**Reading a nanobody interface, one mutant at a time**

The target is colipase-like protein 2 from the jerboa Jaculus jaculus, a small, cysteine-rich protein.

Target sequence: NIGDRCSHHTECLSACCLLDLDRRGAFCSSKAGRGMSCLPQTRAAINFICPCRMGLTCTSKDMICPRRCHLI

The binder is a nanobody of 120 residues, numbered sequentially along the chain rather than by an antibody scheme.

Starting nanobody: QVQLQESGGGLVQAGGSLRLSCAASGRTSGLYAMAWFRQTPGKEREFVAAIKWSTGNTLYADSVKGRLTISRGNAKNTVSLQMNVLKPDDTAVYYCAAVLSRGGLLDMYWGQGTQVTVSS

Structure prediction before any mutation:
Amino acid sequence: NIGDRCSHHTECLSACCLLDLDRRGAFCSSKAGRGMSCLPQTRAAINFICPCRMGLTCTSKDMICPRRCHLI
Amino acid sequence: QVQLQESGGGLVQAGGSLRLSCAASGRTSGLYAMAWFRQTPGKEREFVAAIKWSTGNTLYADSVKGRLTISRGNAKNTVSLQMNVLKPDDTAVYYCAAVLSRGGLLDMYWGQGTQVTVSS
Repeated sequence: NIGDRCSHHTECLSACCLLDLDRRGAFCSSKAGRGMSCLPQTRAAINFICPCRMGLTCTSKDMICPRRCHLI
Repeated sequence: QVQLQESGGGLVQAGGSLRLSCAASGRTSGLYAMAWFRQTPGKEREFVAAIKWSTGNTLYADSVKGRLTISRGNAKNTVSLQMNVLKPDDTAVYYCAAVLSRGGLLDMYWGQGTQVTVSS
């Protein structure tokens, strides 16, 4: 159901419901792939970024660097 | 690093109004959006409102449409949330968020939150 309109991450097979300010809505989206911006497993109903897909971990190199998905 | 400072929270009677403000400072180049989220104990942080910085496009959660208004403030990198016709269900800690686009990737920064309490 990628691309379906959503109001909560539980409505999406991906468990990610992303805000899209250009489309003025929120839509089911794929989890973050390697090297992409990510959530550190914080659970919000809707957000601007997704958690990492299976096999990846959401980390940063240090406290200043942004969080990205890396291979486990 | 980006720091966010929220202000304007407090106690208000049902039907009343509050205006929240948030200023972003530090390494703010690439500011894509500013937003408000809110959270009550034991529940997920929920989206309230957002504004796209380049266009002024706004988006609101269904539960707040018509009562809350997000706008850019007069000061640099400042956002406001005008909260009208407040209900006890609006009681929460309100968090300001800044979303930056750097190298085509989004990064989110959060404020410490400001308490809004709506009494019946």

The starting nanobody sits on the target with its second and third CDR loops and part of its framework. At the centre is the target's F48, which touches the binder's A35, F37, V99 and M108. To one side, the binder's L106 lies against the target's I49 and makes a backbone hydrogen bond to S37, while D107 forms a salt bridge with R68, next to L105. On the other side, the binder's K52 pairs with the target's D22, and L59 lies over L21, R24 and G25. The framework adds E44, hydrogen-bonded to the target's H8 and H9, and R45, which meets A44 and A45. All of these structures, and all the outcomes below, are computed rather than measured, and any of them may be mistaken. Each mutant is compared with the reference, the best design up to that point.

The first mutant is A33V/S101R. In the starting nanobody, A33 in CDR1 only grazes the target's L21, and S101 in CDR3 touches nothing consistently. The double mutant is predicted to stabilize the complex, and it becomes the reference. V33 now reaches the target's F48, and D107 and M108 gain contacts with R67, although N57 loses its contacts with R24. R101 still touches nothing, so the larger nonpolar side chain at 33 is the more visible change, but the pair was not separated.

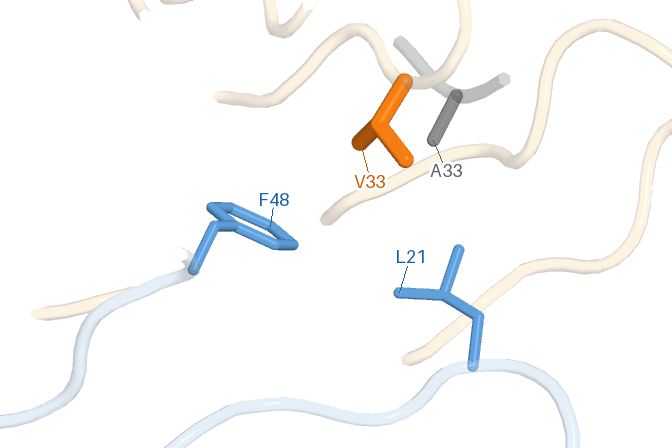
A33V in CDR1, shown with the target's L21 and F48; the old side chain is gray, the new one orange and the target residues blue. The close-ups each come from a single predicted structure, whose polar contacts are dashed; only those that persist from model to model count as bonds in the text.

The next mutant, V99F/D107Q, changes two CDR3 positions. V99 lies against the target's F48; D107 touches P66 and forms a salt bridge with R67. This mutant is predicted to destabilize the complex strongly, and the reference stands. F99 extends its contact to I49, but Q107 keeps only P66, and A35 and M108 both lose F48. A likely reason is that glutamine, being neutral, cannot replace the aspartate's charge pairing with arginine.

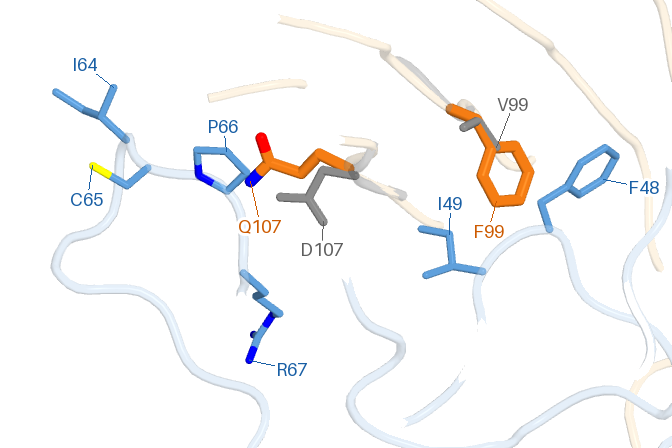
V99F and D107Q, shown with the target's F48, I49, P66 and R67.

V99F returns in V99F/L106W. In the reference, L106 rests on the target's I49 and hydrogen-bonds to S37 through its backbone. The mutant is predicted to leave the stability of the complex about the same, so the reference is kept. F99 again spans F48 and I49, and W106 keeps the old contacts while adding the side of S37. Two larger aromatic groups thus bring more contact without a predicted gain, which the contacts themselves do not explain.

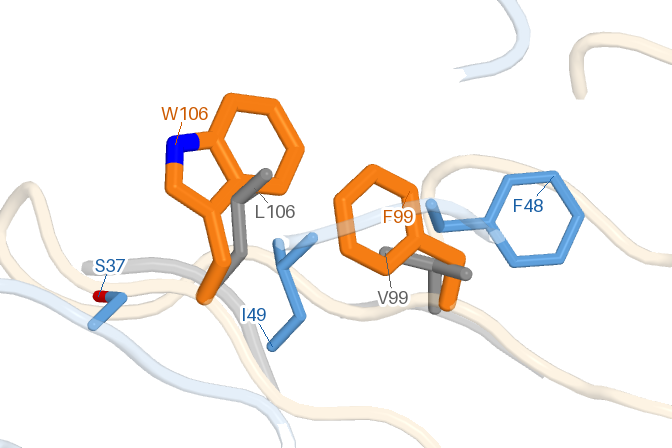
V99F and L106W, shown with the target's S37, F48 and I49.

In L105D/D107E, one mutation introduces an acid and the other lengthens one. L105 lies against the target's P66, and D107 holds R67 by a salt bridge. The mutant is predicted to destabilize the complex, and the reference does not change. D105 gains hydrogen bonds to S37 and a salt bridge with R68, yet E107 retains only P66. Perhaps the new charge pair does not make up for the one lost at R67, but the two effects cannot be separated here.

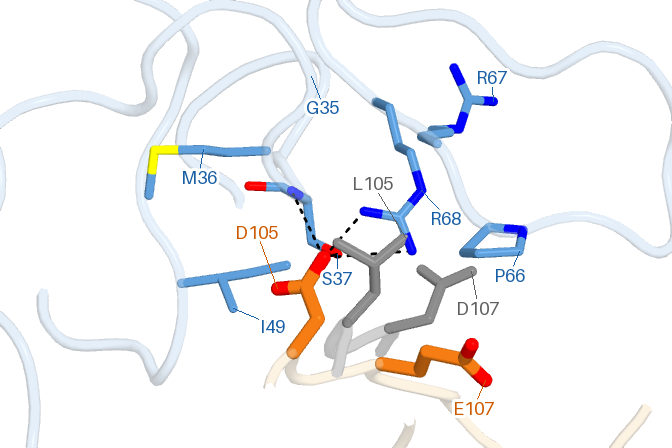
L105D and D107E, shown with the target's S37, P66, R67 and R68.

K52N/M108D alters CDR2 and CDR3 together. K52 forms a salt bridge with the target's D22, while M108 lies against L39 and F48 and hydrogen-bonds to R67 through its backbone. This mutant is predicted to stabilize the complex, and both mutations are carried forward. N52 merely grazes L21, so the D22 salt bridge is gone. D108, however, pairs with R67, while D107 shifts to R68. Two acids facing two arginines is a plausible source of the gain.

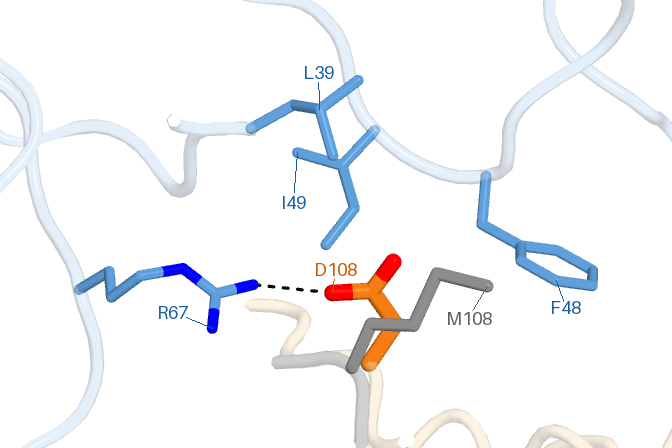
M108D in CDR3, shown with the target's L39, F48, I49 and R67.

D107E/D108M works on those same two acids. In the reference, D107 pairs with the target's R68, and D108 pairs with R67 while touching I49. The mutant is predicted to destabilize the complex and is not adopted. Both salt bridges disappear. M108 gathers nonpolar contacts with F48 and I49, and V33 and A35 return to F48, but this added contact probably does not repay the lost charge pairing.

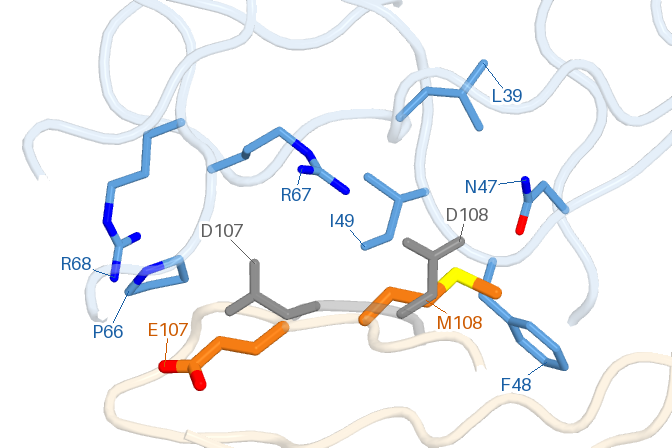
D107E and D108M, shown with the target's F48, I49, P66, R67 and R68.

T58E/D107F pairs a CDR2 mutation with one in CDR3. T58 hydrogen-bonds to the target's R24 through its backbone, and D107 touches P66 and pairs with R68. The mutant is predicted to destabilize the complex, leaving the reference in place. E58 keeps the backbone bond. F107 still rests on P66 but, being uncharged, has no salt bridge to offer R68, which is the likelier cause.

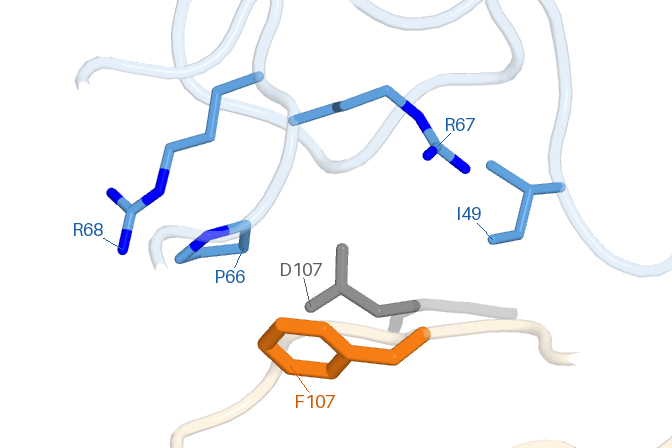
D107F in CDR3, shown with the target's P66, R67 and R68.

N52T/T58D stays within CDR2. N52 lightly touches the target's L21, and T58 again contacts R24 through its backbone. The complex is predicted to be neither clearly stabilized nor destabilized, and the reference is retained. Both contacts persist in the mutant. That fits the result: neither side chain does much at the interface before or after.

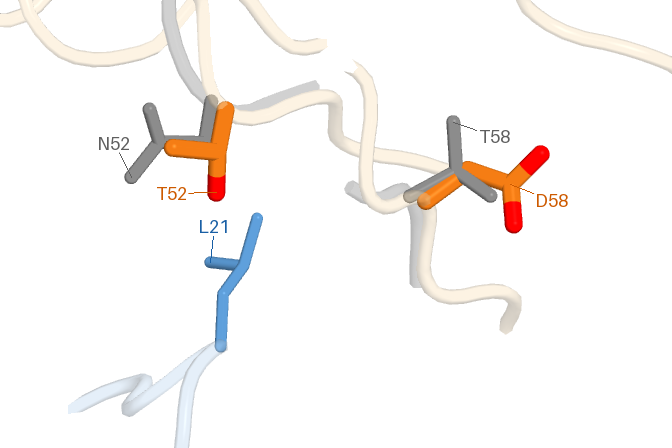
N52T and T58D in CDR2, shown with the target's L21.

L105K/L106F changes neighbouring leucines. L105 lies along the target's R68; L106 covers I49 and bonds to S37 through its backbone. The mutant is predicted to destabilize the complex strongly, so the reference holds. F106 keeps both of its predecessor's contacts. K105 gains a hydrogen bond to the backbone of G35 but puts its positive charge close to that of R68, and this repulsion is a reasonable suspect.

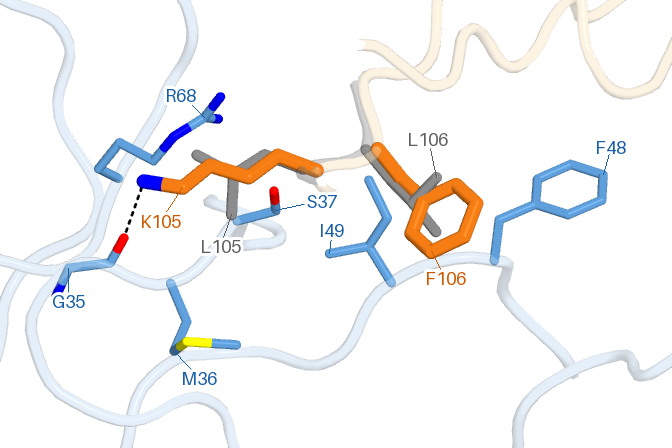
L105K and L106F, shown with the target's G35, S37, I49 and R68.

L105Y/D107E tests another side chain beside R68. L105 touches that arginine, and D107 pairs with it. The mutant is predicted to have almost no effect on the stability of the complex, and the reference remains. Y105 lies against P66 and R68 and hydrogen-bonds to R68, while E107 loses its salt bridge but bonds to the backbone of R67. The tyrosine's contacts may offset the loss at 107.

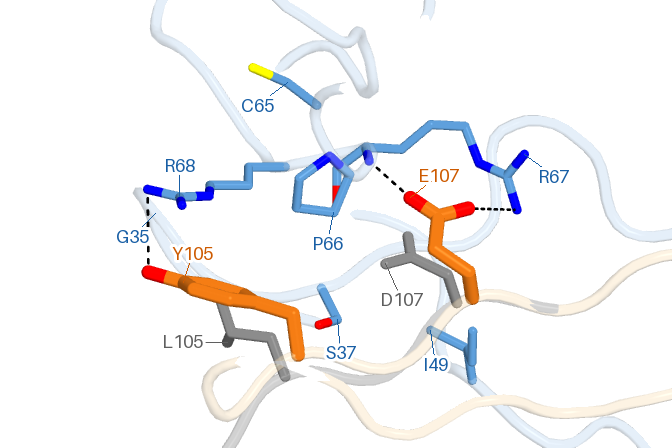
L105Y and D107E, shown with the target's P66, R67 and R68.

V99Y/L106D puts a tyrosine against the target's F48, where V99 sits, and an aspartate at 106, where leucine covers I49. The mutant is predicted to destabilize the complex strongly and is set aside. The contacts alone do not show why: Y99 touches both F48 and I49, and D106 keeps I49 and the backbone bond to S37. One possibility is that a charged group is poorly suited to lie against nonpolar I49.

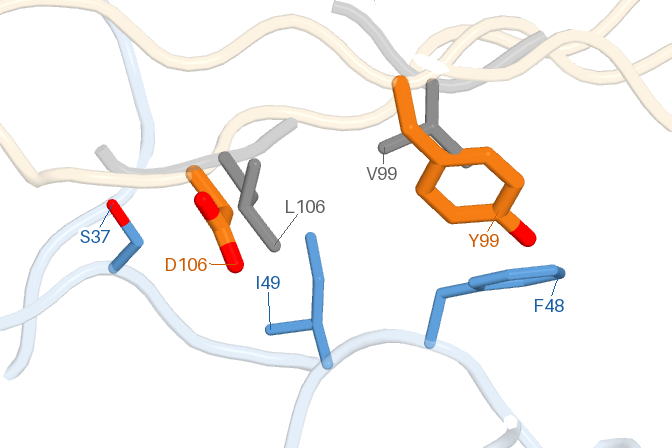
V99Y and L106D, shown with the target's S37, F48 and I49.

In R27D/L105I, R27 of CDR1 only brushes the target's I64, and L105 rests on R68. The mutant is predicted to destabilize the complex, and the reference is unchanged. D27 loses its slight contact, and I105 merely skims S37 and R68. Isoleucine is as nonpolar as leucine but differently shaped, so a poorer fit at 105 may contribute.

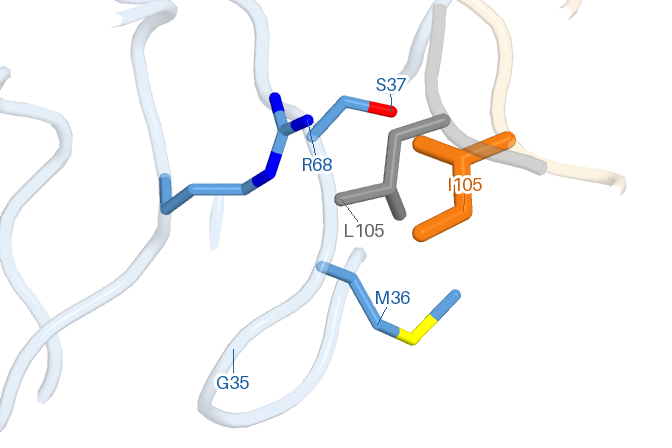
L105I in CDR3, shown with the target's G35, M36, S37 and R68.

N52Y/T58N returns to CDR2, where N52 grazes the target's L21 and T58 bonds to R24 through its backbone. The mutant is predicted to destabilize the complex strongly, and the reference stays. Y52 makes more local contact, covering L21 and D22 and hydrogen-bonding to D22, and N58 keeps the backbone bond. Elsewhere, though, D107 loses its salt bridge with R68 and D108 its contact with I49. The bulky tyrosine may be disturbing the fit of the CDR3 loop.

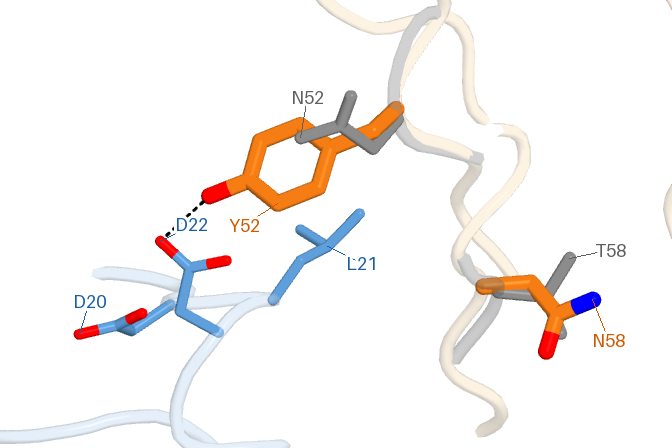
N52Y and T58N, shown with the target's D20, L21 and D22.

R27V/L59N combines the lightly placed R27 with L59, which lies over the target's L19 and R24. The mutant is predicted to destabilize the complex strongly, so nothing is carried forward. V27 touches nothing consistently. N59 still meets L19 and R24 and adds L21, so the contact pattern does not account for the result. A polar amide replacing a nonpolar side chain beside two leucines is a possible cause.

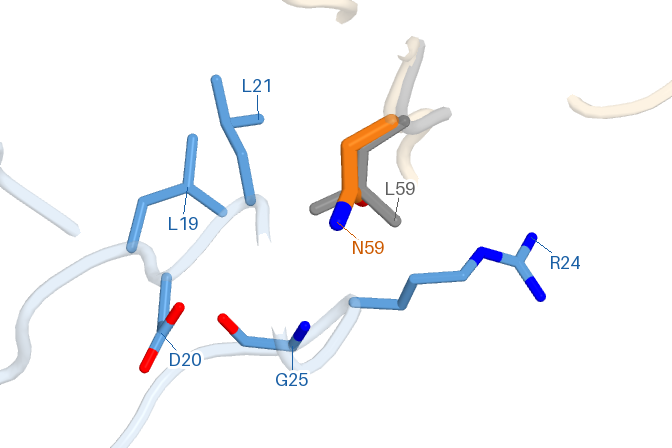
L59N in CDR2, shown with the target's L19, L21, R24 and G25.

Y32D/L106P joins a CDR1 residue that makes no consistent contact to L106, which covers the target's I49 and bonds to S37 through its backbone. The mutant is predicted to stabilize the complex, and it becomes the reference. D32 touches nothing either. P106 keeps the backbone bond and I49 and adds contact with S37, while L105 reaches M36 and A97 reaches F48. A compact nonpolar side chain seems to suit position 106, though the role of D32 is unresolved.

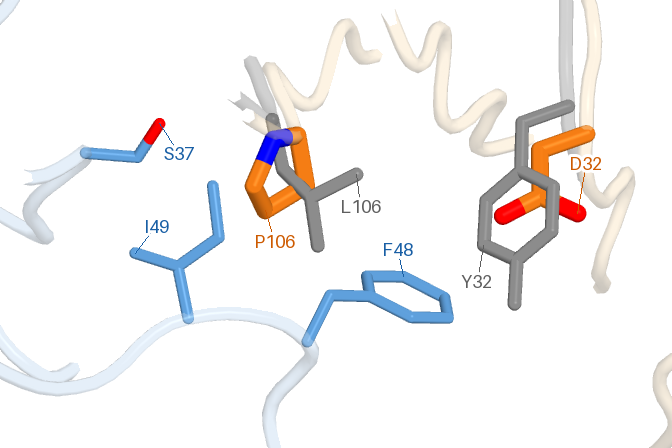
Y32D and L106P, shown with the target's S37, F48 and I49.

N52K/D108M restores two residues of the starting nanobody. N52 lightly touches the target's L21 and D22; D108 pairs with R67 and rests on I49. The mutant is predicted to destabilize the complex strongly, and the reference is kept. K52 touches its neighbours no more firmly than asparagine did. M108 moves to L39 and F48 and gives up the salt bridge, whose loss is the likeliest reason, although E44 and L59 also lose contacts.

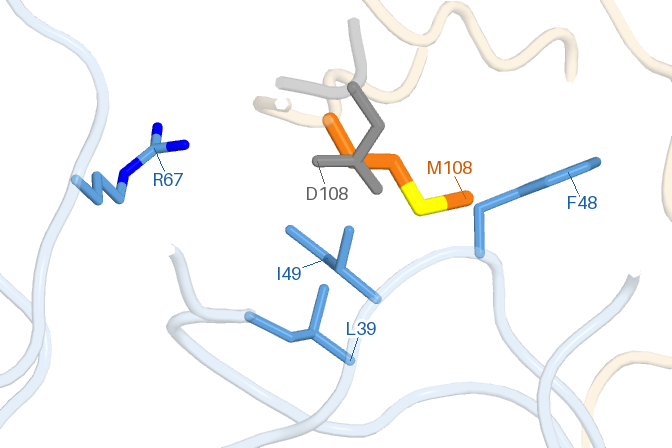
D108M in CDR3, shown with the target's L39, F48, I49 and R67.

L105Q/P106Q places two amides side by side. L105 touches the target's M36 and R68, and P106 lies against S37 and I49. The mutant is predicted to destabilize the complex, and the reference stands. Q105 gains hydrogen bonds to S37 and to the backbone of G35, but Q106 keeps only its backbone bond to S37. Swapping nonpolar contact for polar contact appears unfavorable here.

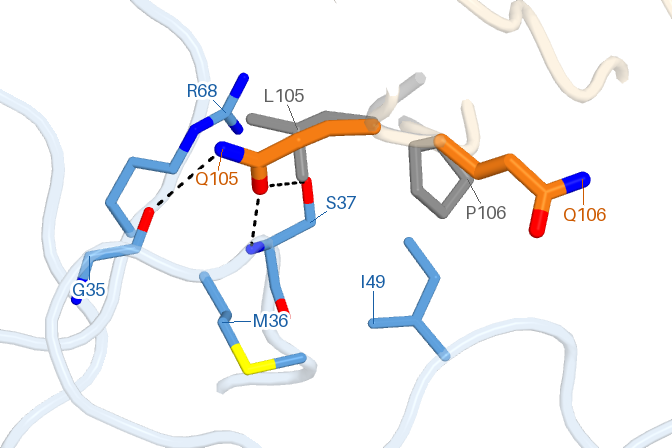
L105Q and P106Q, shown with the target's G35, M36, S37, I49 and R68.

The best design overall is therefore the reference that carries Y32D, A33V, K52N, S101R, L106P and M108D. Relative to the starting nanobody, these mutations together are predicted to stabilize the complex strongly.

Final nanobody: QVQLQESGGGLVQAGGSLRLSCAASGRTSGLDVMAWFRQTPGKEREFVAAINWSTGNTLYADSVKGRLTISRGNAKNTVSLQMNVLKPDDTAVYYCAAVLRRGGLPDDYWGQGTQVTVSS

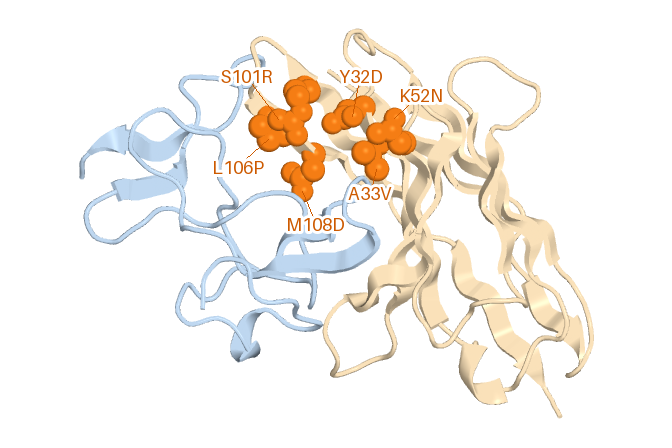
The whole final complex, with the target in pale blue, the nanobody in pale orange and the side chains that differ from the start as orange spheres.

What does this target want from a binder? The predictions favor acids opposite its R67 and R68. Aspartate at both 107 and 108 supplies them, and mutants that lose these salt bridges mostly fare worse; glutamate at 107 is tolerated only alongside Y105. Beside the acids, position 105 favors leucine, with tyrosine a possible alternative, and lysine is best avoided so near the arginines. Position 106, over I49 and S37, favors a compact nonpolar residue such as proline, while aspartate and glutamine there come with predicted losses. At 99, valine suffices against F48, and larger aromatics show no predicted benefit. In CDR2, L59 should probably stay nonpolar, and position 52 favors a small side chain over tyrosine. Position 58 seems to matter through its backbone, which leaves its best side chain open. Because every mutant here combines two mutations, these are preferences to test one at a time, not settled rules.